The target is a bacterial putative 3-demethylubiquinone-9 3-methyltransferase of the glyoxalase superfamily, or possibly one domain of it.

Target sequence: MTTINPALLYGGNAEEALDYYSSIFDDSEVLSADRWGPGFDTPEGTLLAATIRIGSLTFTLINGYDAGFTDSVSFQVSCADQAEVDYFWDALTKDGEESQCGWLHDRFGMAWQIVPVQMPGFLGDPDPARAQAAMQAMMGMKKLVIADFESAMDAVGA

Starting minibinder: MTDEELARARLVRTHSQQYAGWFVEGSGLPVDEVYEIFRDAFLDVMRERYGEDEVDDDLFDRFR

The two are predicted to dock like this:
């Protein structure tokens, strides 16, 4: 069976990334880790490449040169409730950077989106005034806060 | 606006565009009307964040 898996290039810190993602995602498993042997300029035991399953995806993390990550690729984490949103937001922004509208860059510059599963209901509300209130609230957020969507929508007509 | 601020504003516009389909579907409004709502909301938020004089009316369309 043909499979497609993301491969992420890190500028020498792929082992830190591997350990970090393993600690954040309970549903994860390191599948392989290849390391430099003795006799090279790169220190023995330095990670060369690894694979890790996170949820339904298998990632290859490559230790290479610092090409940098861009917002052209991001990984969306679908969260069941605010507790999950808060957990992943706090964990992935640690030593990273909050961005806008549920986006963040982790400490390696990789882009993630932390999105509650309620979002289609908010933005697709059949009352256009409520959906507009939700859209405007979302535009003003960094971390997405379910209660703030609900408050903005409930204020319509109040 | 600095280059960094413009990059942040572009992300807000782009991410909001990601969800525009749900808005069209849920509201039943014509796409033109949804576009105006989306544009106006974006400009309001950017002006609140960066100041009225810092955000031109054409900022939304510049990121098209």
């Amino acid at each position: 069976m043909t499979t497609i898996n993301p491969a992420l290039l890190y500028g020498g810190n792929a082992e830190e990334a591997l350990d970090y993602y393993s600690s954040i995602f309970d549903d994860s498993e390191v599948l392989s880790a290849d390391r430099w042997g003795p006799g090279f300029d790169t220190p023995e035991g330095t990670l060369l490449a690894a694979t890790i399953r996170i949820g339904s995806l298998t990632f290859t993390l490559i230790n290479g040169y610092d090409a940098g990550f861009t917002d052209s690729v991001s990984f969306q984490v679908s969260c069941a409730d605010q507790a999950e949103v808060d957990y992943f937001w706090d964990a992935l922004t640690k030593d990273g950077e909050e961005s806008q509208c549920g986006w963040l860059h982790d400490r390696f510059g990789m882009a993630w989106q932390i999105v509650p599963v309620q979002m289609p209901g908010f933005l697709g509300d059949p009352d256009p005034a409520r959906a507009q209130a939700a859209m405007q609230a979302m535009m003003g957020m960094k971390k997405l806060v379910i209660a703030d969507f609900e408050s903005a929508m409930d204020a319509v007509g109040a | 606006m600095t280059d960094e601020e413009l990059a942040r504003a572009r992300l807000v516009r782009t991410h909001s565009q990601q969800y525009a389909g749900w808005f069209v579907e849920g509201s039943g409004l014509p796409v033109d009307e949804v576009y105006e709502i989306f544009r106006d909301a974006f400009l309001d938020v950017m002006r609140e964040r960066y100041g009225e004089d810092e955000v031109d009316d054409d900022l939304f369309d510049r990121f098209r």

Every structure and binding effect described here comes from computation, not measurement.

## Position 11

What does L to Y at position 11, in the binder's first helix, do to the starting design?

Computed binding is about unchanged. Neither design can be placed reliably on the target, so there are no contacts to compare. The starting design remains the current lead.

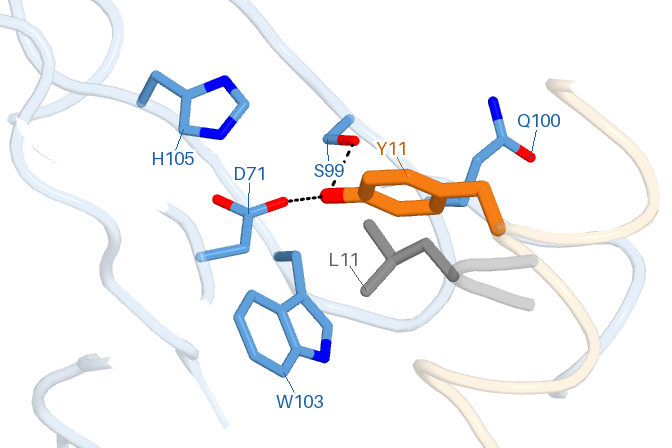
L to Y at position 11 near target D71, S99, Q100, W103 and H105, with the old side chain gray, the new one orange and target residues blue. Throughout, dashed lines are the polar contacts of just the one model drawn; the description keeps to bonds found in a majority of the models.

## Positions 15 and 38

What follows from H to K at position 15, in the first helix, with F to M at position 38, in the second?

The variant is predicted to bind more tightly, and it becomes the current lead. A credible binding mode appears: K15 lies against target C101 and M138 and hydrogen bonds to Q113, while M38 meets target M135. Lysine's long reach and methionine's flexibility may both help, but their effects cannot be separated.

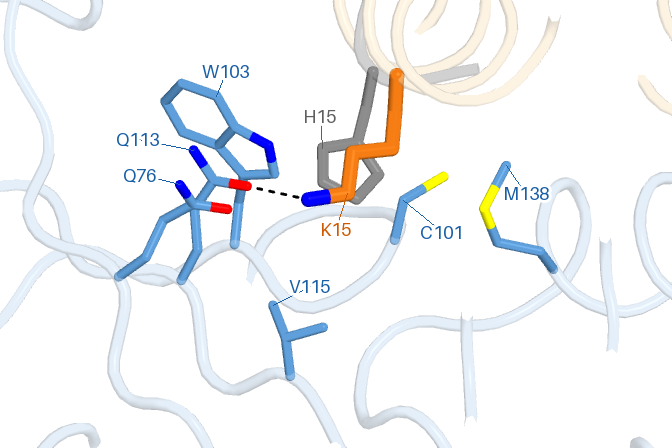
H to K at position 15, with target Q76, C101, W103, Q113, V115 and M138.

## Position 44

How does the second helix take D to A at position 44?

The mutation is computed to be favorable and is carried forward. D44 only grazes target Q136, and A44 has no persistent contact, so new contacts do not explain the gain. Alanine may stabilize the helix, or spare a charged group from losing water at the interface's edge.

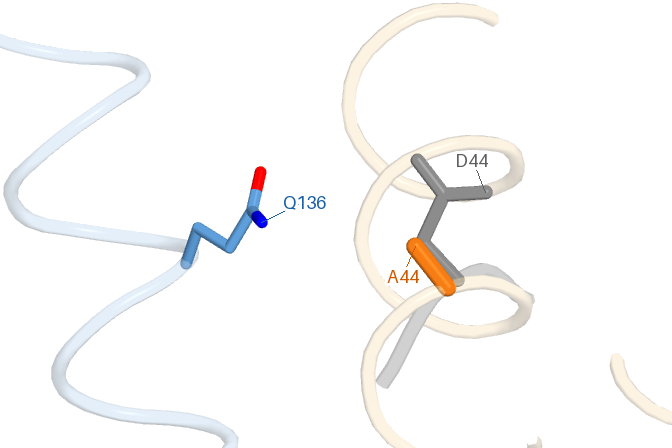
D to A at position 44, beside target Q136.

## Positions 12 and 23

What happens with V to P at position 12 and F to S at position 23, both in the first helix?

Computed binding goes down sharply, and the variant is discarded. In the current lead, V12 rests on target Q100, C101 and M139. F23 covers target P128, A131, Q132 and M135, and its backbone hydrogen bonds to that of L123. The variant has no reliable placement. Proline, which lacks the backbone NH a helix needs, is a plausible cause, though the polar serine may contribute.

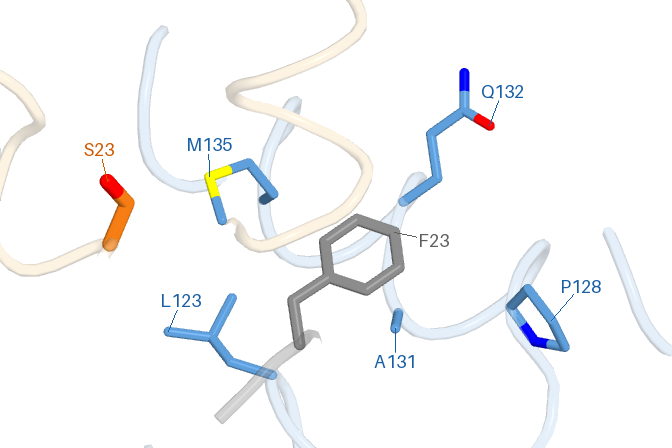
F to S at position 23, with the variant laid onto the earlier design's pose, near target L123, P128, A131, Q132 and M135.

## Positions 16 and 27

What is the effect of S to A at position 16 and S to T at position 27, also in the first helix?

The predicted effect is positive, and both mutations are kept. S16 merely brushes target M135, M138 and M139, whereas A16 settles against M135. Position 27 touches target P128 before and after, and binder Q18 gains a hydrogen bond to target Q76. A methyl group probably suits the methionine patch better than a hydroxyl does, although neither mutation is tested alone.

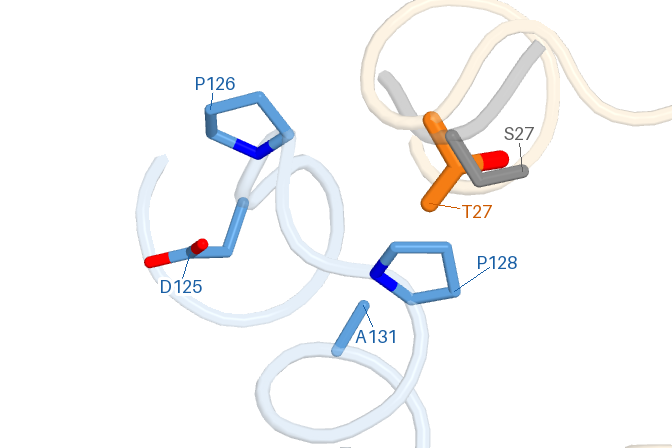
S to T at position 27, with target D125, P126, P128 and A131.

## Positions 27 and 45

How does the design fare with T to L at position 27, ending the first helix, and V to R at position 45, in the second?

It is predicted to bind far more weakly, so the current lead stays. T27 sits against target P128, and V45 against Q136 and M139, but the variant no longer docks convincingly. Arginine may bring too much bulk and charge to a largely nonpolar contact, or leucine may crowd its own site.

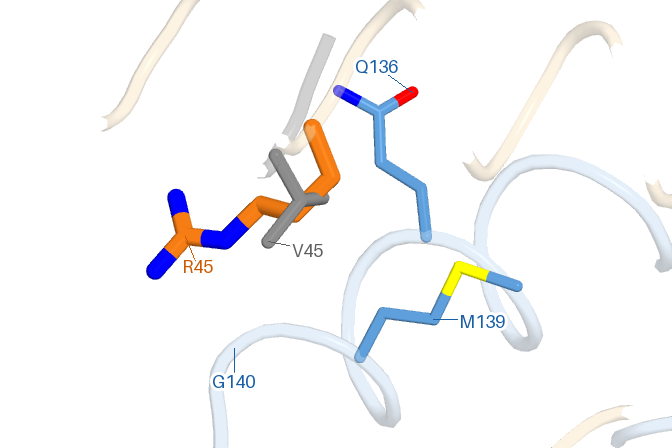
V to R at position 45, with target Q136, M139 and G140.

## Positions 38 and 45

What comes of placing aromatics in the second helix, with M to W at position 38 and V to F at position 45?

The pair is computed to be strongly unfavorable and is dropped. W38 keeps target M135 and adds M139, while F45 keeps M139 and trades Q136 for G140. The first helix's contacts change too: binder K15 gains target S99 and W103, and Q18 bonds to Q113, but R8, L11 and V12 lose Q100, W103 and C101, respectively. These exchanges do not clearly explain so large a loss. One or both rings may be too bulky for the helices to sit well.

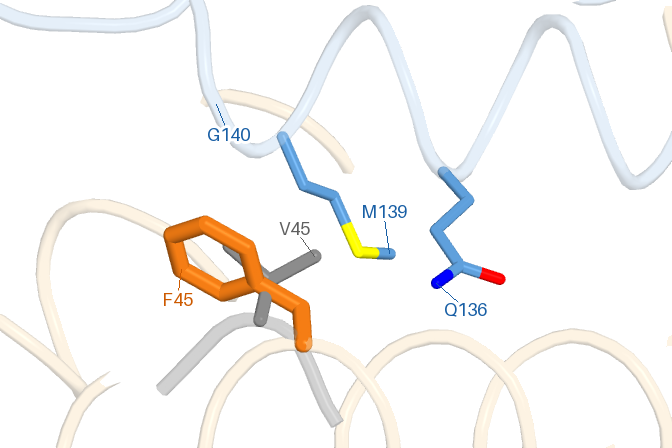
V to F at position 45, with target Q136, M139 and G140.

## Positions 18 and 23

What results from Q to A at position 18 and F to A at position 23, both in the first helix?

Computed binding goes up, making this variant the current lead. Position 18 exchanges its hydrogen bond to target Q76 for contact with W103. Position 23 leaves target A131, Q132 and M135 for L123. Binder K15 now forms a salt bridge with target D71, a hydrogen bond to S99 and a backbone hydrogen bond to W103.

The smaller side chains may let the helix reseat, which together would outweigh the contacts given up. Binder R8, L11 and V12 lose the same partners as in the previous variant, so those losses are unlikely to explain its decline.

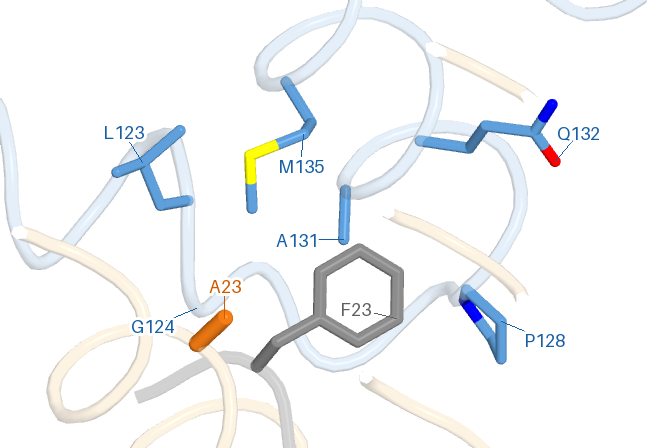
F to A at position 23, with target L123, G124, P128, A131, Q132 and M135.

## Positions 11 and 15

What do L to I at position 11 and K to Y at position 15 do on neighboring turns of the first helix?

The predicted effect is neutral, and neither is kept. I11 reaches target Q100, where L11 has no lasting partner. Y15 replaces lysine's salt bridge to target D71 with a hydrogen bond and loses the bonds to S99 and W103, but lies against D71, Q100, C101 and W103. Binder A41 also gains target M139, and R49 bonds to Q100. The added contacts may simply offset the lost polar ones.

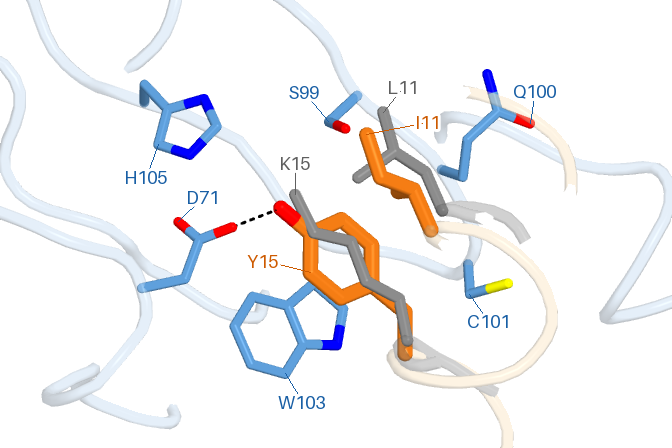
K to Y at position 15 and L to I at position 11, with target D71, S99, Q100, C101, W103 and H105.

## Position 11

What does L to I at position 11 do alone?

Computed binding holds about level, and the current lead stays. I11 again touches target Q100, but a nonpolar contact with this polar residue apparently adds little. This suggests that Y15 was also roughly neutral in the preceding pair.

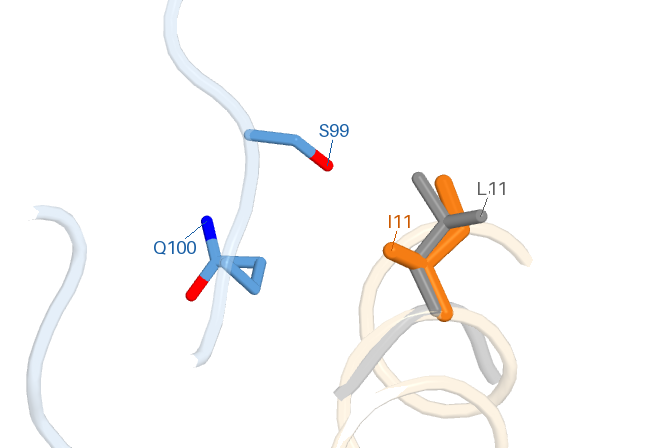
L to I at position 11, with target S99 and Q100.

## Position 22

How does W to Q at position 22, in the first helix, affect the design?

The variant is predicted to bind much more weakly and is set aside. W22 spans target Q76, V115, M119 and P120, whereas Q22 retains only P120. New contacts from binder K15 to target C101 and from A41 to M139 do not compensate. The broad indole ring likely covers a mostly hydrophobic surface that a smaller, polar amide cannot.

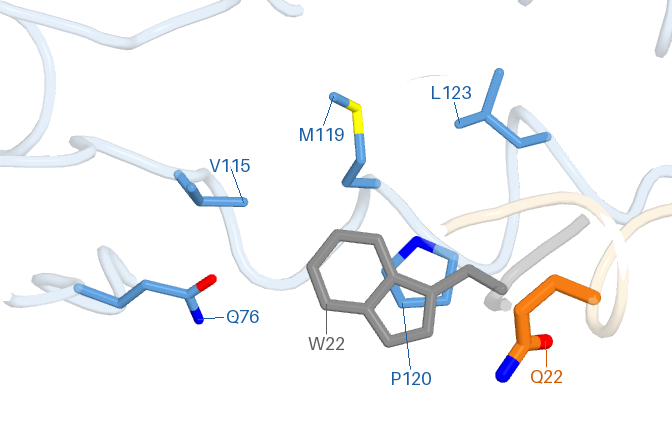
W to Q at position 22, with target Q76, V115, M119, P120 and L123.

## Position 11

What about L to E at position 11?

This mutation is computed to be favorable and joins the current lead. Where L11 has no consistent contact, E11 hydrogen bonds to target S99 and lies along Q100. Isoleucine also reaches Q100 without a predicted gain, so the hydrogen bond is the likelier source of the benefit.

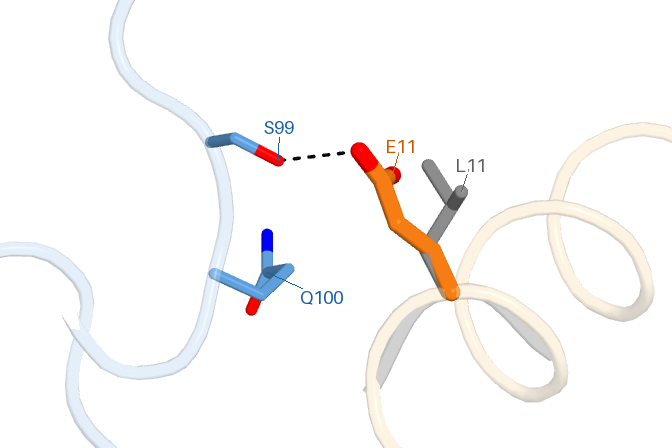
L to E at position 11, with target S99 and Q100.

## Positions 29 and 42

What happens with L to M at position 29, in the loop after the first helix, and F to K at position 42, in the second helix?

The predicted effect is strongly negative, and both are rejected. M29 keeps target P128 and adds M135, while K42 touches M139 as F42 does. Binder A23 and I37 gain target M135, but V12 loses M139, A16 loses M138, and T27 loses its backbone hydrogen bond to G124. Binder E11 also ends up near the like-charged target D71. Replacing a hydrophobic ring with a charge may disturb how the helices fit together, though M29 could share the blame.

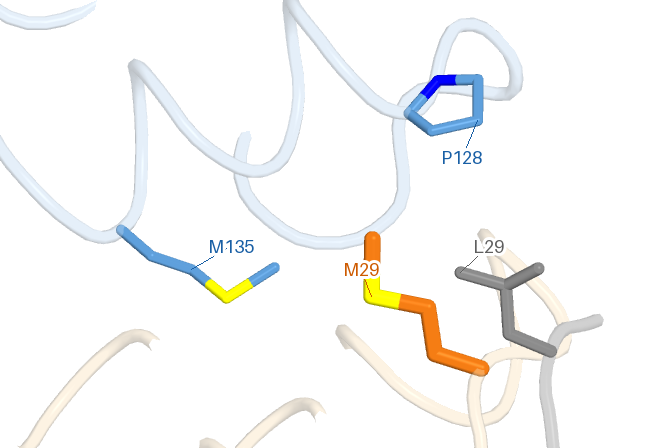
L to M at position 29, with target P128 and M135.

## Position 63

Does F to L at position 63, in the third helix, matter?

Computed binding is essentially the same, and F63 stays. Neither residue engages the target, so this hydrophobic swap has no direct way to alter the interface.

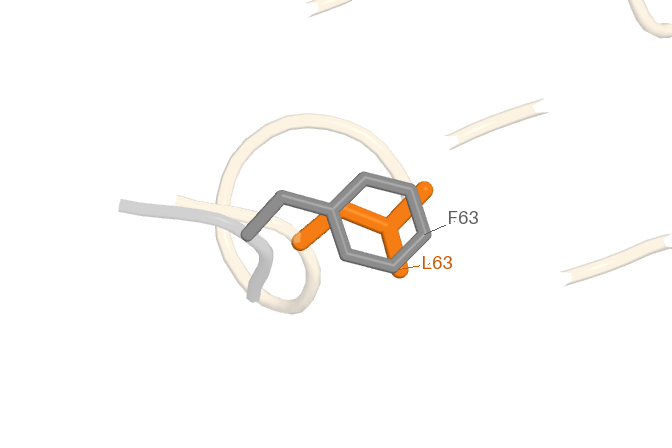
F to L at position 63, with no target residue close enough to draw.

## Positions 21 and 62

What is the effect of G to R at position 21, in the first helix, and R to E at position 62, in the third?

The pair is computed to be neutral and is not adopted. Neither position holds a contact with the target before or after. Binder E11 comes near the like-charged target D71 again, here with no evident net cost.

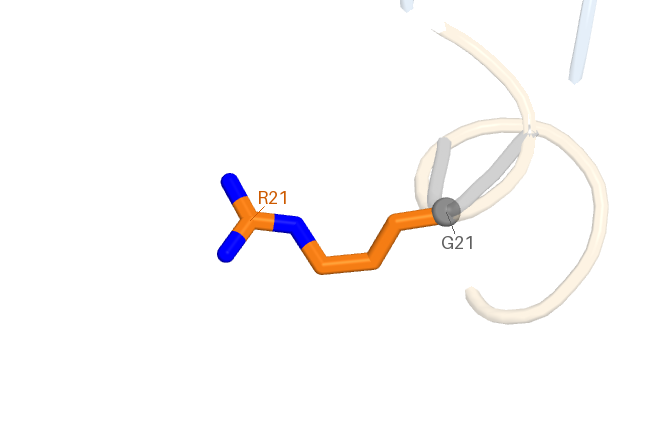
G to R at position 21, with no target residue close enough to draw.

## Position 3

What does D to E at position 3, at the start of the first helix, change?

The variant is predicted to bind about as tightly as the current lead, which is retained. The charge is conserved, and neither side chain has a partner on the target.

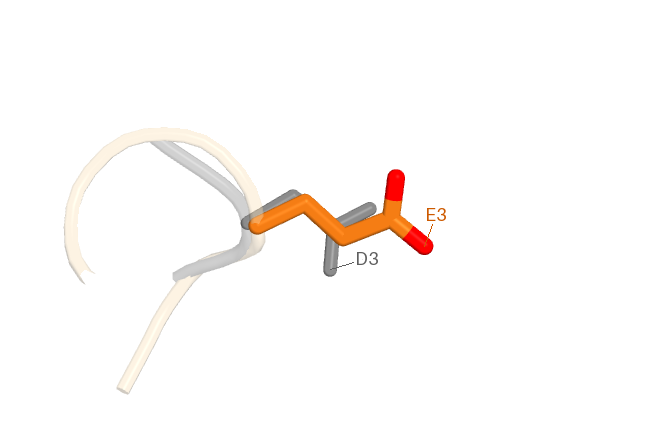
D to E at position 3, with no target residue close enough to draw.

## Position 44

What follows from A to D at position 44, which restores the original residue in the second helix?

Computed binding goes down, so A44 stays. In this setting both residues lie against target Q136, and aspartate gains no hydrogen bond. As in the earlier swap, the preference for alanine may reflect helix stability or the cost of partly burying a charge.

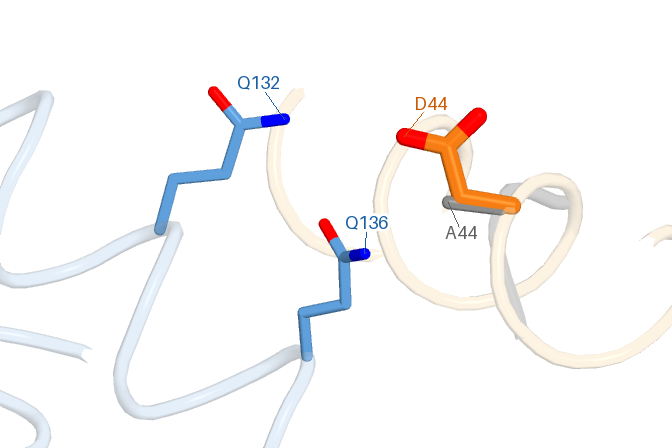
A to D at position 44, with target Q132 and Q136.

## What the predictions favor

The best design overall carries E11, K15, A16, A18, A23, T27, M38 and A44. It is predicted to bind far more tightly than the start, with a confidently modelled interface.

Final sequence: MTDEELARAREVRTKAQAYAGWAVEGTGLPVDEVYEIMRDAFLAVMRERYGEDEVDDDLFDRFR

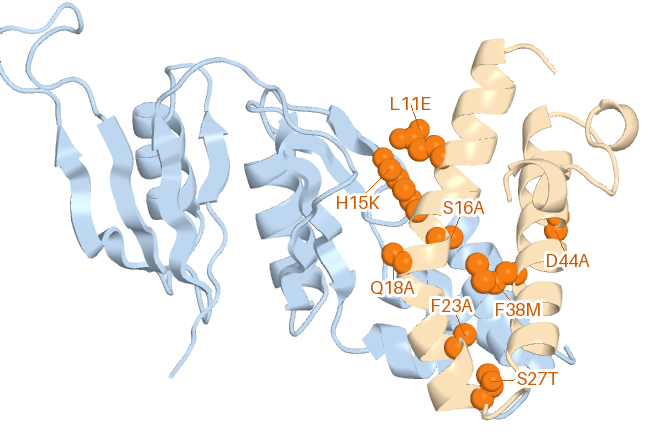
The whole final complex, with the target pale blue, the binder pale orange and the side chains that differ from the start as orange spheres.

The predictions favor a hydrophobic center with a polar edge. In the binder's first helix, the large ring of W22 over target V115, M119 and P120 has the clearest support. Binder Y19, never varied, touches target C101, V115, M119, L123 and M138 and hydrogen bonds to the backbone of C101. At the edge, binder E11 and K15 supply polar partners for target S99 and D71, although tyrosine appears tolerable at position 15.

Alanine is favored at binder positions 16, 18 and 23, facing target M138 and M139, W103, and L123, respectively, though each was introduced in a pair. Binder T27 and L29 meet target G124 and P128. Nonpolar V12, M38, A41, F42 and V45 cover the target's M135 to G140 stretch, with alanine preferred to aspartate at position 44.

The predictions argue against glutamine at binder position 22 and, less certainly because the mutations came in pairs, against proline at 12, positive charge at 42 or 45, and added bulk at 38 and 45. The substitutions tried at positions 3, 21, 62 and 63, which do not contact the target, make little computed difference.